A binder for this site had to cover an oily patch while accommodating the charges around it. On the target, a putative ovule protein from Solanum, a helix and neighbouring strands and loops presented leucine, isoleucine, methionine and aromatic side chains, bordered by acidic and basic ones.

Target sequence: MPRVDTYKCNTDGASKGNPGPSSSAFCIRDGHGNLLHAEGKMIGVSNNLIAEIVAMRLGLEYCKYHNLFPLIMETDSLAVKNMVEGAWHIPWEATMEIRRIQVLKEGLEVAIEHTLREGNKLADFMANIVFSFAGTDSISYNDFQALPEAD

Starting minibinder: GRFERELEEARREYQRTLQDMAKILQQAVKKVYKKMERNAGNSKAVERLKKTLKKIIENFQQFAEALKEDYERRVRRIRRRHRRRRRRRRRR

A model of the two together, with the target as the first chain:
């Protein structure tokens, strides 16, 4: 029987002002809870809503490239979940990034879930620690042995 | 039983998250030391990097404390639910 694993990607965005320097982060775990990848990066001057949306896009792009499906994308932003799912009005400044996520999701086994802030602590840590570095820096962790082998 | 499984799950998740935060801290610290190495002849840059290292460690400590508080709240909720379940069984 094929192995049934559900990957989980937690995302978070942070901003120092509206607008202000902003960061996006995501963390990916396998079905056993092992950390496969974590990444945080500065995204320029933006705001918290955009930073959270970009975090989801970056996480989904990573999962698509590495074929990490079925996938649960978790956000502590109900607004981002509802915008991606088409349930809420999308402010004009978020339209491009939300559309990119919607297109990326097409044909993929992805569910978007809202989670409480306590369940998102690692992604929150990633988004915050990256502010300590200059400019366009990023921080990442990767466990290549835990990733599925390419066929 | 259920109570023991819920406590064990809470403990495992807390320990796993803290361990993963430590892995990320190690990557961040490594990055700062590499930058210090590249800037060894520039005392002002090295002093800024030392301040960066202090901020990174303080950030980790703050998040670790918050994580511990979240875990303790979760354990209290699990124990309250267990007490309620035991009281209902005794009434029968």
């Amino acid at each position: 029987m094929p192995r049934v694993d559900t990957y989980k990607c937690n995302t978070d965005g942070a901003s120092k002002g509206n607008p202000g320097p902003s960061s996006s982060a995501f963390c990916i775990r396998d079905g056993h809870g092992n950390l496969l990848h974590a990444e945080g990066k500065m995204i320029g001057v933006s705001n918290n809503l955009i930073a959270e949306i970009v975090a989801m896009r970056l996480g989904l792009e990573y999962c698509k490239y590495h074929n990490l499906f079925p996938l649960i994308m978790e956000t502590d932003s109900l607004a981002v979940k509802n915008m991606v799912e088409g349930a809420w009005h999308i402010p004009w400044e978020a339209t491009m990034e939300i559309r990119r996520i919607q297109v990326l999701k097409e044909g993929l086994e992805v569910a978007i879930e809202h989670t409480l802030r306590e369940g998102n602590k690692l992604a929150d840590f990633m988004a915050n620690i990256v502010f300590s570095f200059a400019g366009t820096d990023s921080i990442s962790y990767n466990d290549f042995q835990a990733l599925p082998e390419a066929d | 039983g259920r109570f023991e499984r819920e406590l064990e799950e809470a403990r495992r998740e807390y320990q796993r998250t803290l361990q993963d935060m430590a892995k990320i801290l190690q990557q961040a610290v490594k990055k700062v030391y590499k930058k210090m190495e590249r800037n060894a002849g520039n005392s002002k840059a090295v002093e800024r990097l030392k301040k960066t290292l202090k901020k990174i460690i303080e950030n980790f400590q703050q998040f670790a404390e918050a994580l511990k508080e979240d875990y303790e709240r979760r354990v209290r909720r699990i124990r309250r639910r267990h007490r309620r379940r035991r009281r209902r069984r005794r009434r029968r």

Two binder helices faced the site. Every structure, and every verdict on whether binding rose, fell or held, was computed rather than measured. Below, mutated residues belong to the binder, and the partners they touch belong to the target.

## Mutant 1

L25->N + I56->S + F63->R + A66->V altered both helices. I56 had rested against I129 and F133, and F63 against D124, F125 and N128; A66 grazed K121, and L25 had no stable partner. With these mutations, the binder's hold was predicted to loosen greatly. No reliable pose emerged. Making several hydrophobic positions polar may have undermined both interface and fold.

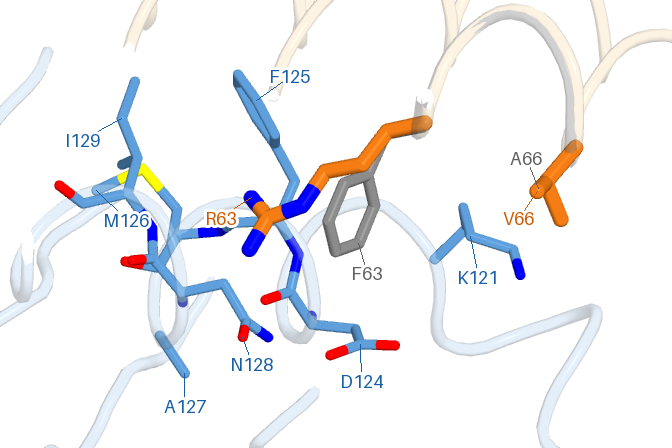
F63->R and A66->V laid onto the earlier pose near target D124, F125 and N128, with old side chains gray, new ones orange and target residues blue. These views use one predicted model apiece and draw its polar contacts as dashes; the text follows the consensus of the predictions, so the two can differ.

## Mutant 2

R16->H + K35->W replaced an arginine near the like-charged R29 and a lysine salt-bridged to D137. Carrying these, the binder was impaired in predicted binding. H16 found no lasting partner, W35 lay against F133 and T136, and the binder's K31 also lost its bridge to D137. The new aromatic contact apparently did not repay what was lost.

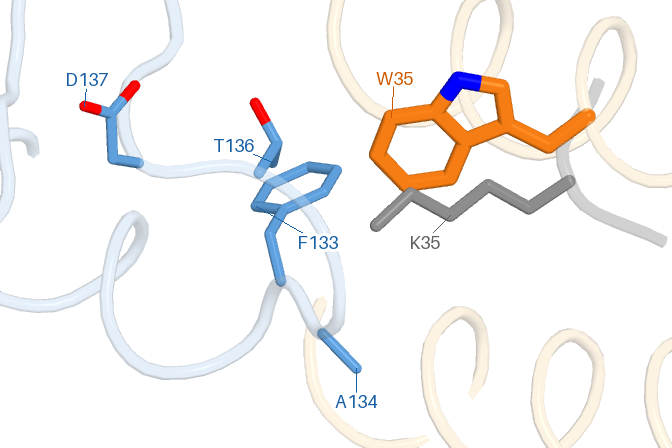
K35->W beside target F133, T136 and D137.

## Mutant 3

D20->S + T52->D + D70->S + R73->M removed aspartates bridged to R29 and K121, respectively. T52 had brushed S132, and R73 had brushed E118. This variant was predicted to bind far worse. S20 still touched L35 and L122, D52 and S70 made only glancing contacts, and M73 made none. Losing both salt bridges was a plausible cause, since serine cannot supply the charge.

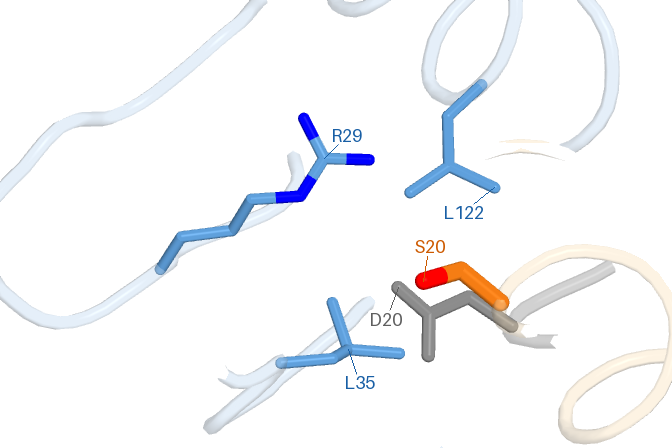
D20->S with target R29, L35 and L122.

## Mutant 4

I56->A + L67->N changed side chains lying against I129 and F133, and against K121, respectively. The change left computed affinity about the same, and the starting design remained the running best. Both replacements kept their partners. The binder's I24 gained Y141 while its K31 lost several contacts, so gains and losses may have cancelled.

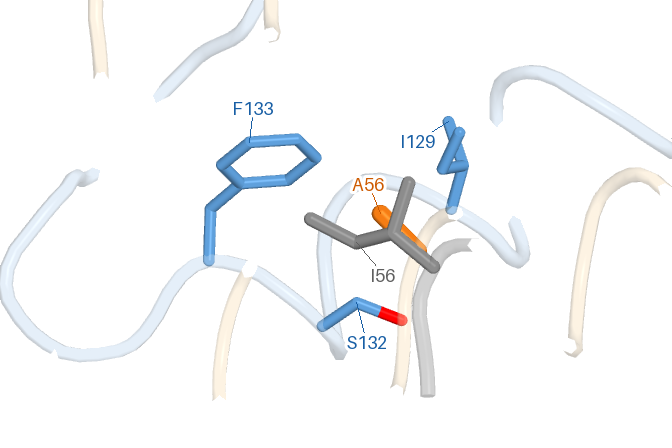
I56->A near target I129, S132 and F133.

## Mutant 5

N59->T + L67->N paired the same substitution beside K121 with one at an asparagine that skimmed F125, N128 and I129. The mutant was classed as affinity-enhancing in the prediction and became the running best. T59 settled against F125 and I129, N67 kept K121, and the binder's T17 reached K121 too. Threonine's methyl group probably suited the oily patch better than an amide, although N59->T was never tested alone.

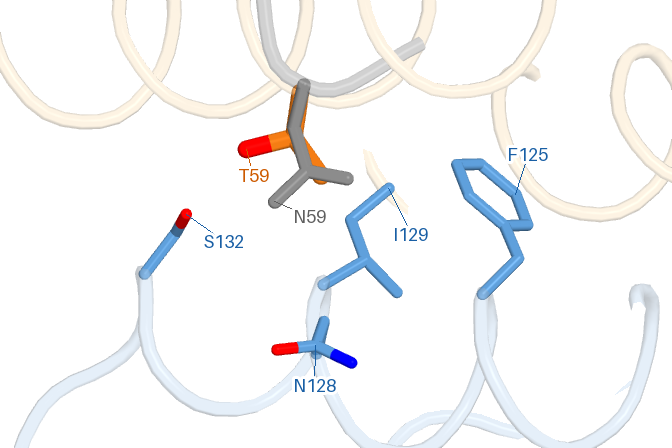
N59->T among target F125, N128, I129 and S132.

## Mutant 6

K55->L + F60->L replaced a lysine grazing S132 and a phenylalanine resting on F125. Upon these mutations, the complex was expected to form less readily. L55 pressed closer to S132 and L60 kept F125, but the binder's T17 lost K121 and its K31 lost D137, even as its R77 bridged to E118. Leucine may have been a poor substitute for the broad aromatic ring.

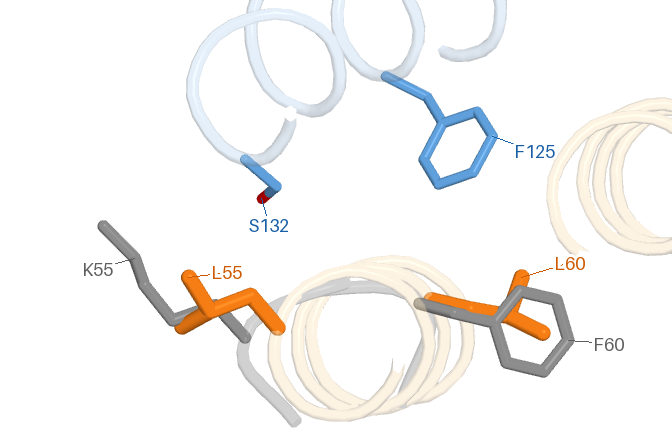
F60->L and K55->L with target F125 and S132.

## Mutant 7

M21->I + I24->Y + V32->Y + I56->S reworked the hydrophobic face. M21 had touched F125; I24, A38, L122, F125 and M126; V32, F133; and I56, I129 and F133. Given these mutations, the modelled grip weakened drastically, and the binder could not be placed with confidence. The bulky tyrosines may have crowded the interface while serine removed nonpolar surface.

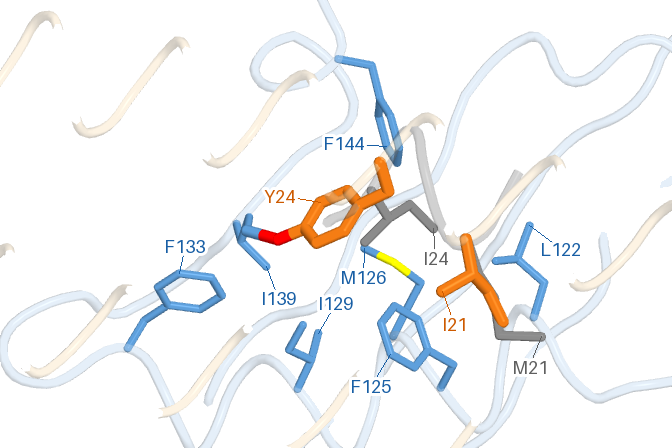
I24->Y and M21->I near target L122, F125 and M126.

## Mutant 8

In E13->L + A28->L + K30->Q + R74->Q, only A28 had a steady partner, F133. Carrying the set, the binder improved in predicted binding and became the new running best. L28 reached I129, F133 and I139, L13 met E118 and G119, and Q74 met E118; Q30 stayed uninvolved. The binder's I24 added L35 and Y141, and its Q27 hydrogen-bonded to the N142 backbone, while its K31 gave up F133 and D137. Broader nonpolar coverage likely helped, though no mutation could be credited alone.

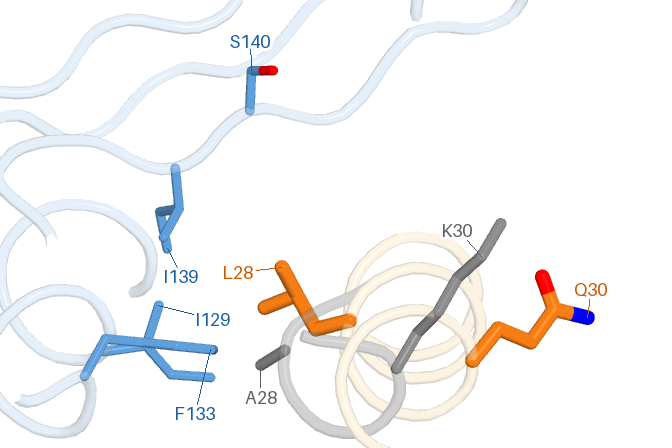
A28->L and K30->Q with target I129, F133, I139 and S140.

## Mutant 9

L13->I + I24->E + Q27->N + K31->E altered the first helix. L13 had touched E118 and G119, and I24 had nestled among L35, L122, F125, M126 and Y141. Q27 and K31 had bonded to the backbone at N142 and S140, respectively. The variant bound far worse in the model. E24 touched only A38 and M126, and the other replacements lost their partners. Putting a carboxylate into the oily pocket was probably costly.

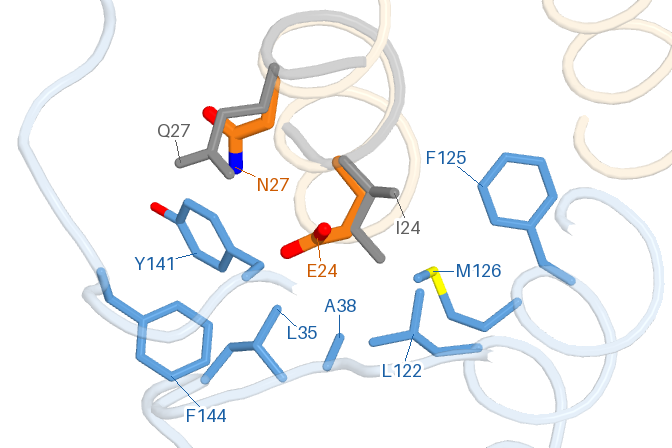
I24->E and Q27->N near target L122, F125, M126 and Y141.

## Mutant 10

M21->F + F60->K changed two residues that shared F125, with M21 also touching L122. These changes decreased predicted affinity. F21 retained only F125, K60 had no steady contact, and the binder's L28 lost I129. A charged lysine seemed ill suited to covering the target's ring.

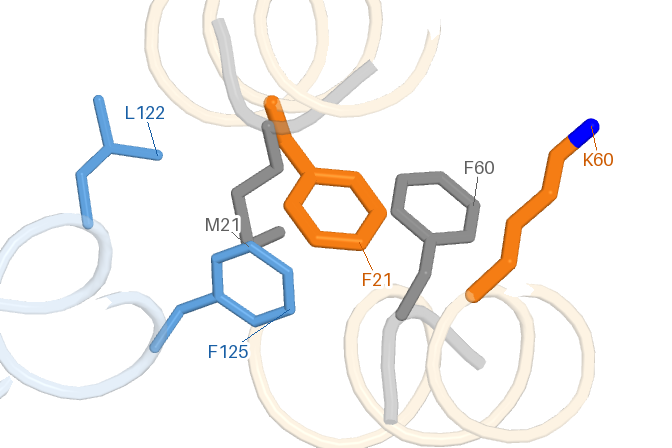
M21->F and F60->K beside target L122 and F125.

## Mutant 11

T52->F + I56->F + F60->L + D70->E altered the second helix. T52 had contacted F133; I56, I129 and F133; and F60, F125. D70 had touched E118 and bridged to K121. The prediction classed this mutant as strongly affinity-reducing. Most of those contacts survived and F52 added L147, but the pose shifted and the binder's M21 lost L122 and F125. The new rings may have levered it off the central patch.

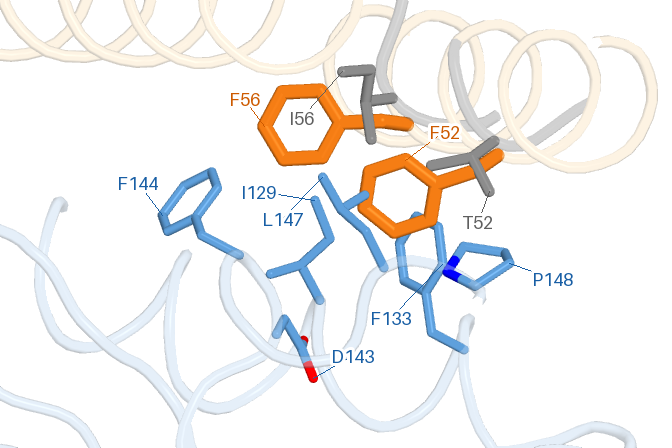
I56->F and T52->F near target I129, F133 and L147, with the old binder laid onto the new pose.

## Mutant 12

R16->A + D20->N + I56->Y + F60->R spanned both helices. R16 had bonded to the G33 backbone, and D20 had bridged to R29 while touching L35 and L122. I56 had covered I129 and F133, and F60 had covered F125. After these mutations, the complex was predicted to form far less readily, and no dependable pose was found. Lost polar anchors and a charge beside F125 could both have contributed.

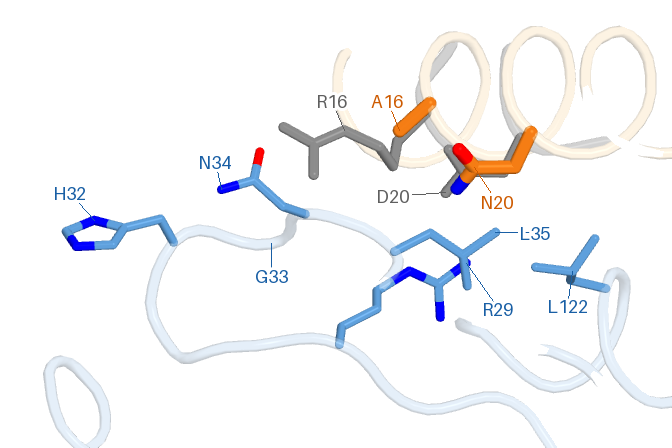
D20->N and R16->A near target R29, G33, L35 and L122.

## Mutant 13

L13->N + I24->L replaced the leucine against E118 and G119 and the isoleucine in the pocket around L122, F125 and M126. With this pair, the binder's hold was expected to loosen. N13 exchanged its packing for a hydrogen bond to the E118 backbone, L24 traded L35 for A38, and the binder's Q27 lost its bond to N142. Either lost nonpolar surface or altered branching could have been responsible.

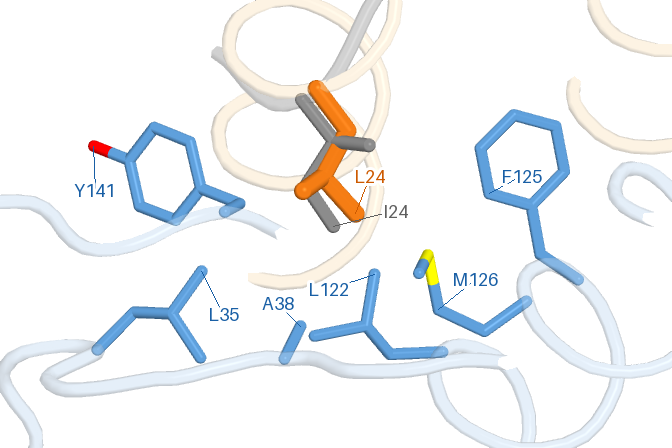
I24->L among target L35, A38, L122, F125, M126 and Y141.

## Mutant 14

I24->D + R77->Y changed the same pocket residue and an arginine bridged to E118. Relative to the running best, this binder was severely impaired in computed binding. It had no trustworthy pose. As with glutamate earlier, an acid at position 24 probably conflicted with its hydrophobic surroundings, though the salt bridge was removed too.

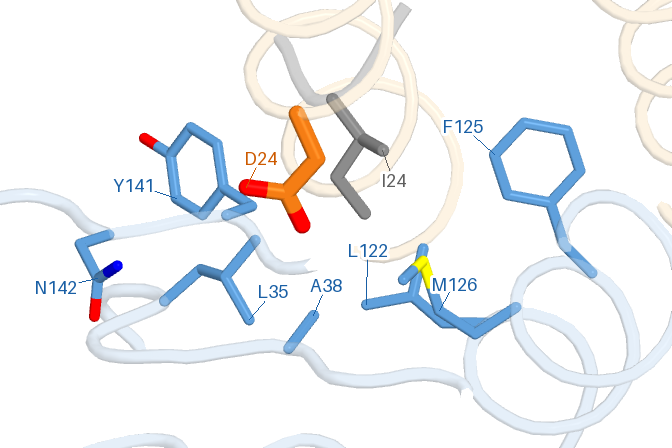
I24->D laid onto the earlier pose near target L122, F125, M126 and Y141.

## Mutant 15

M21->D + Q27->N + F60->I + R77->Y replaced M21, against L122 and F125; Q27, against Y141 and bonded to N142; F60, against F125; and R77, bridged to E118. The variant was predicted to bind much worse. Its placement was too uncertain to read contacts from. A charge on the oily patch, compounded by lost polar links, offered a likely explanation.

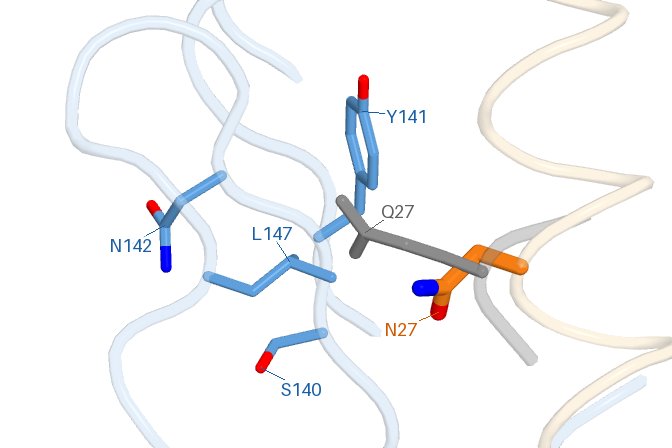
Q27->N near target S140, Y141 and N142.

## What the target asked for

The best design overall was mutant 8, which carried E13->L + A28->L + K30->Q + N59->T + L67->N + R74->Q and had a confidently predicted interface.

Final sequence: GRFERELEEARRLYQRTLQDMAKILQQLVQKVYKKMERNAGNSKAVERLKKTLKKIIETFQQFAEANKEDYERQVRRIRRRHRRRRRRRRRR

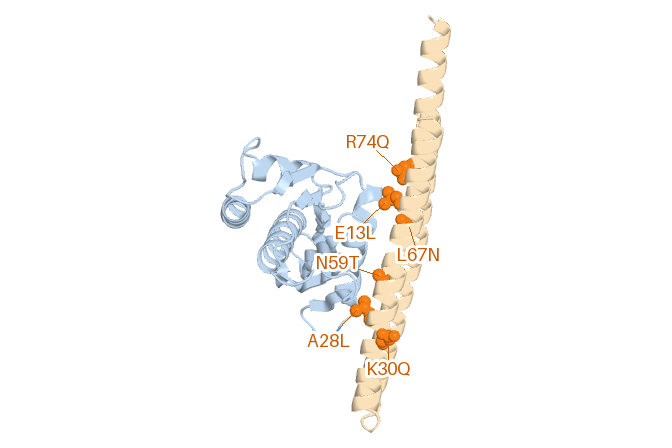
The final complex, with the target pale blue, the binder pale orange and side chains that differ from the start as orange spheres.

Because mutations came in groups, preferences at single positions remained inferences. The predictions favored a nonpolar centre over target L122, F125, M126, I129 and F133, built from the binder's M21, I24, L28, I56, F60 and F63, with the small, branched T59 alongside and L13 at the edge. Every mutant that replaced I24 or F60 fared worse, even with a conservative substitution, whereas alanine at 56 was tolerated alongside N67.

Around the rim, the predictions favored keeping the binder's D20, D70 and R77 opposite target R29, K121 and E118, respectively, and its R16, Q27 and K31 within hydrogen-bonding reach of the target backbone. They disfavored designs that removed those anchors, put charges at 21, 24, 60 or 63, or added bulky rings at 24 or 56.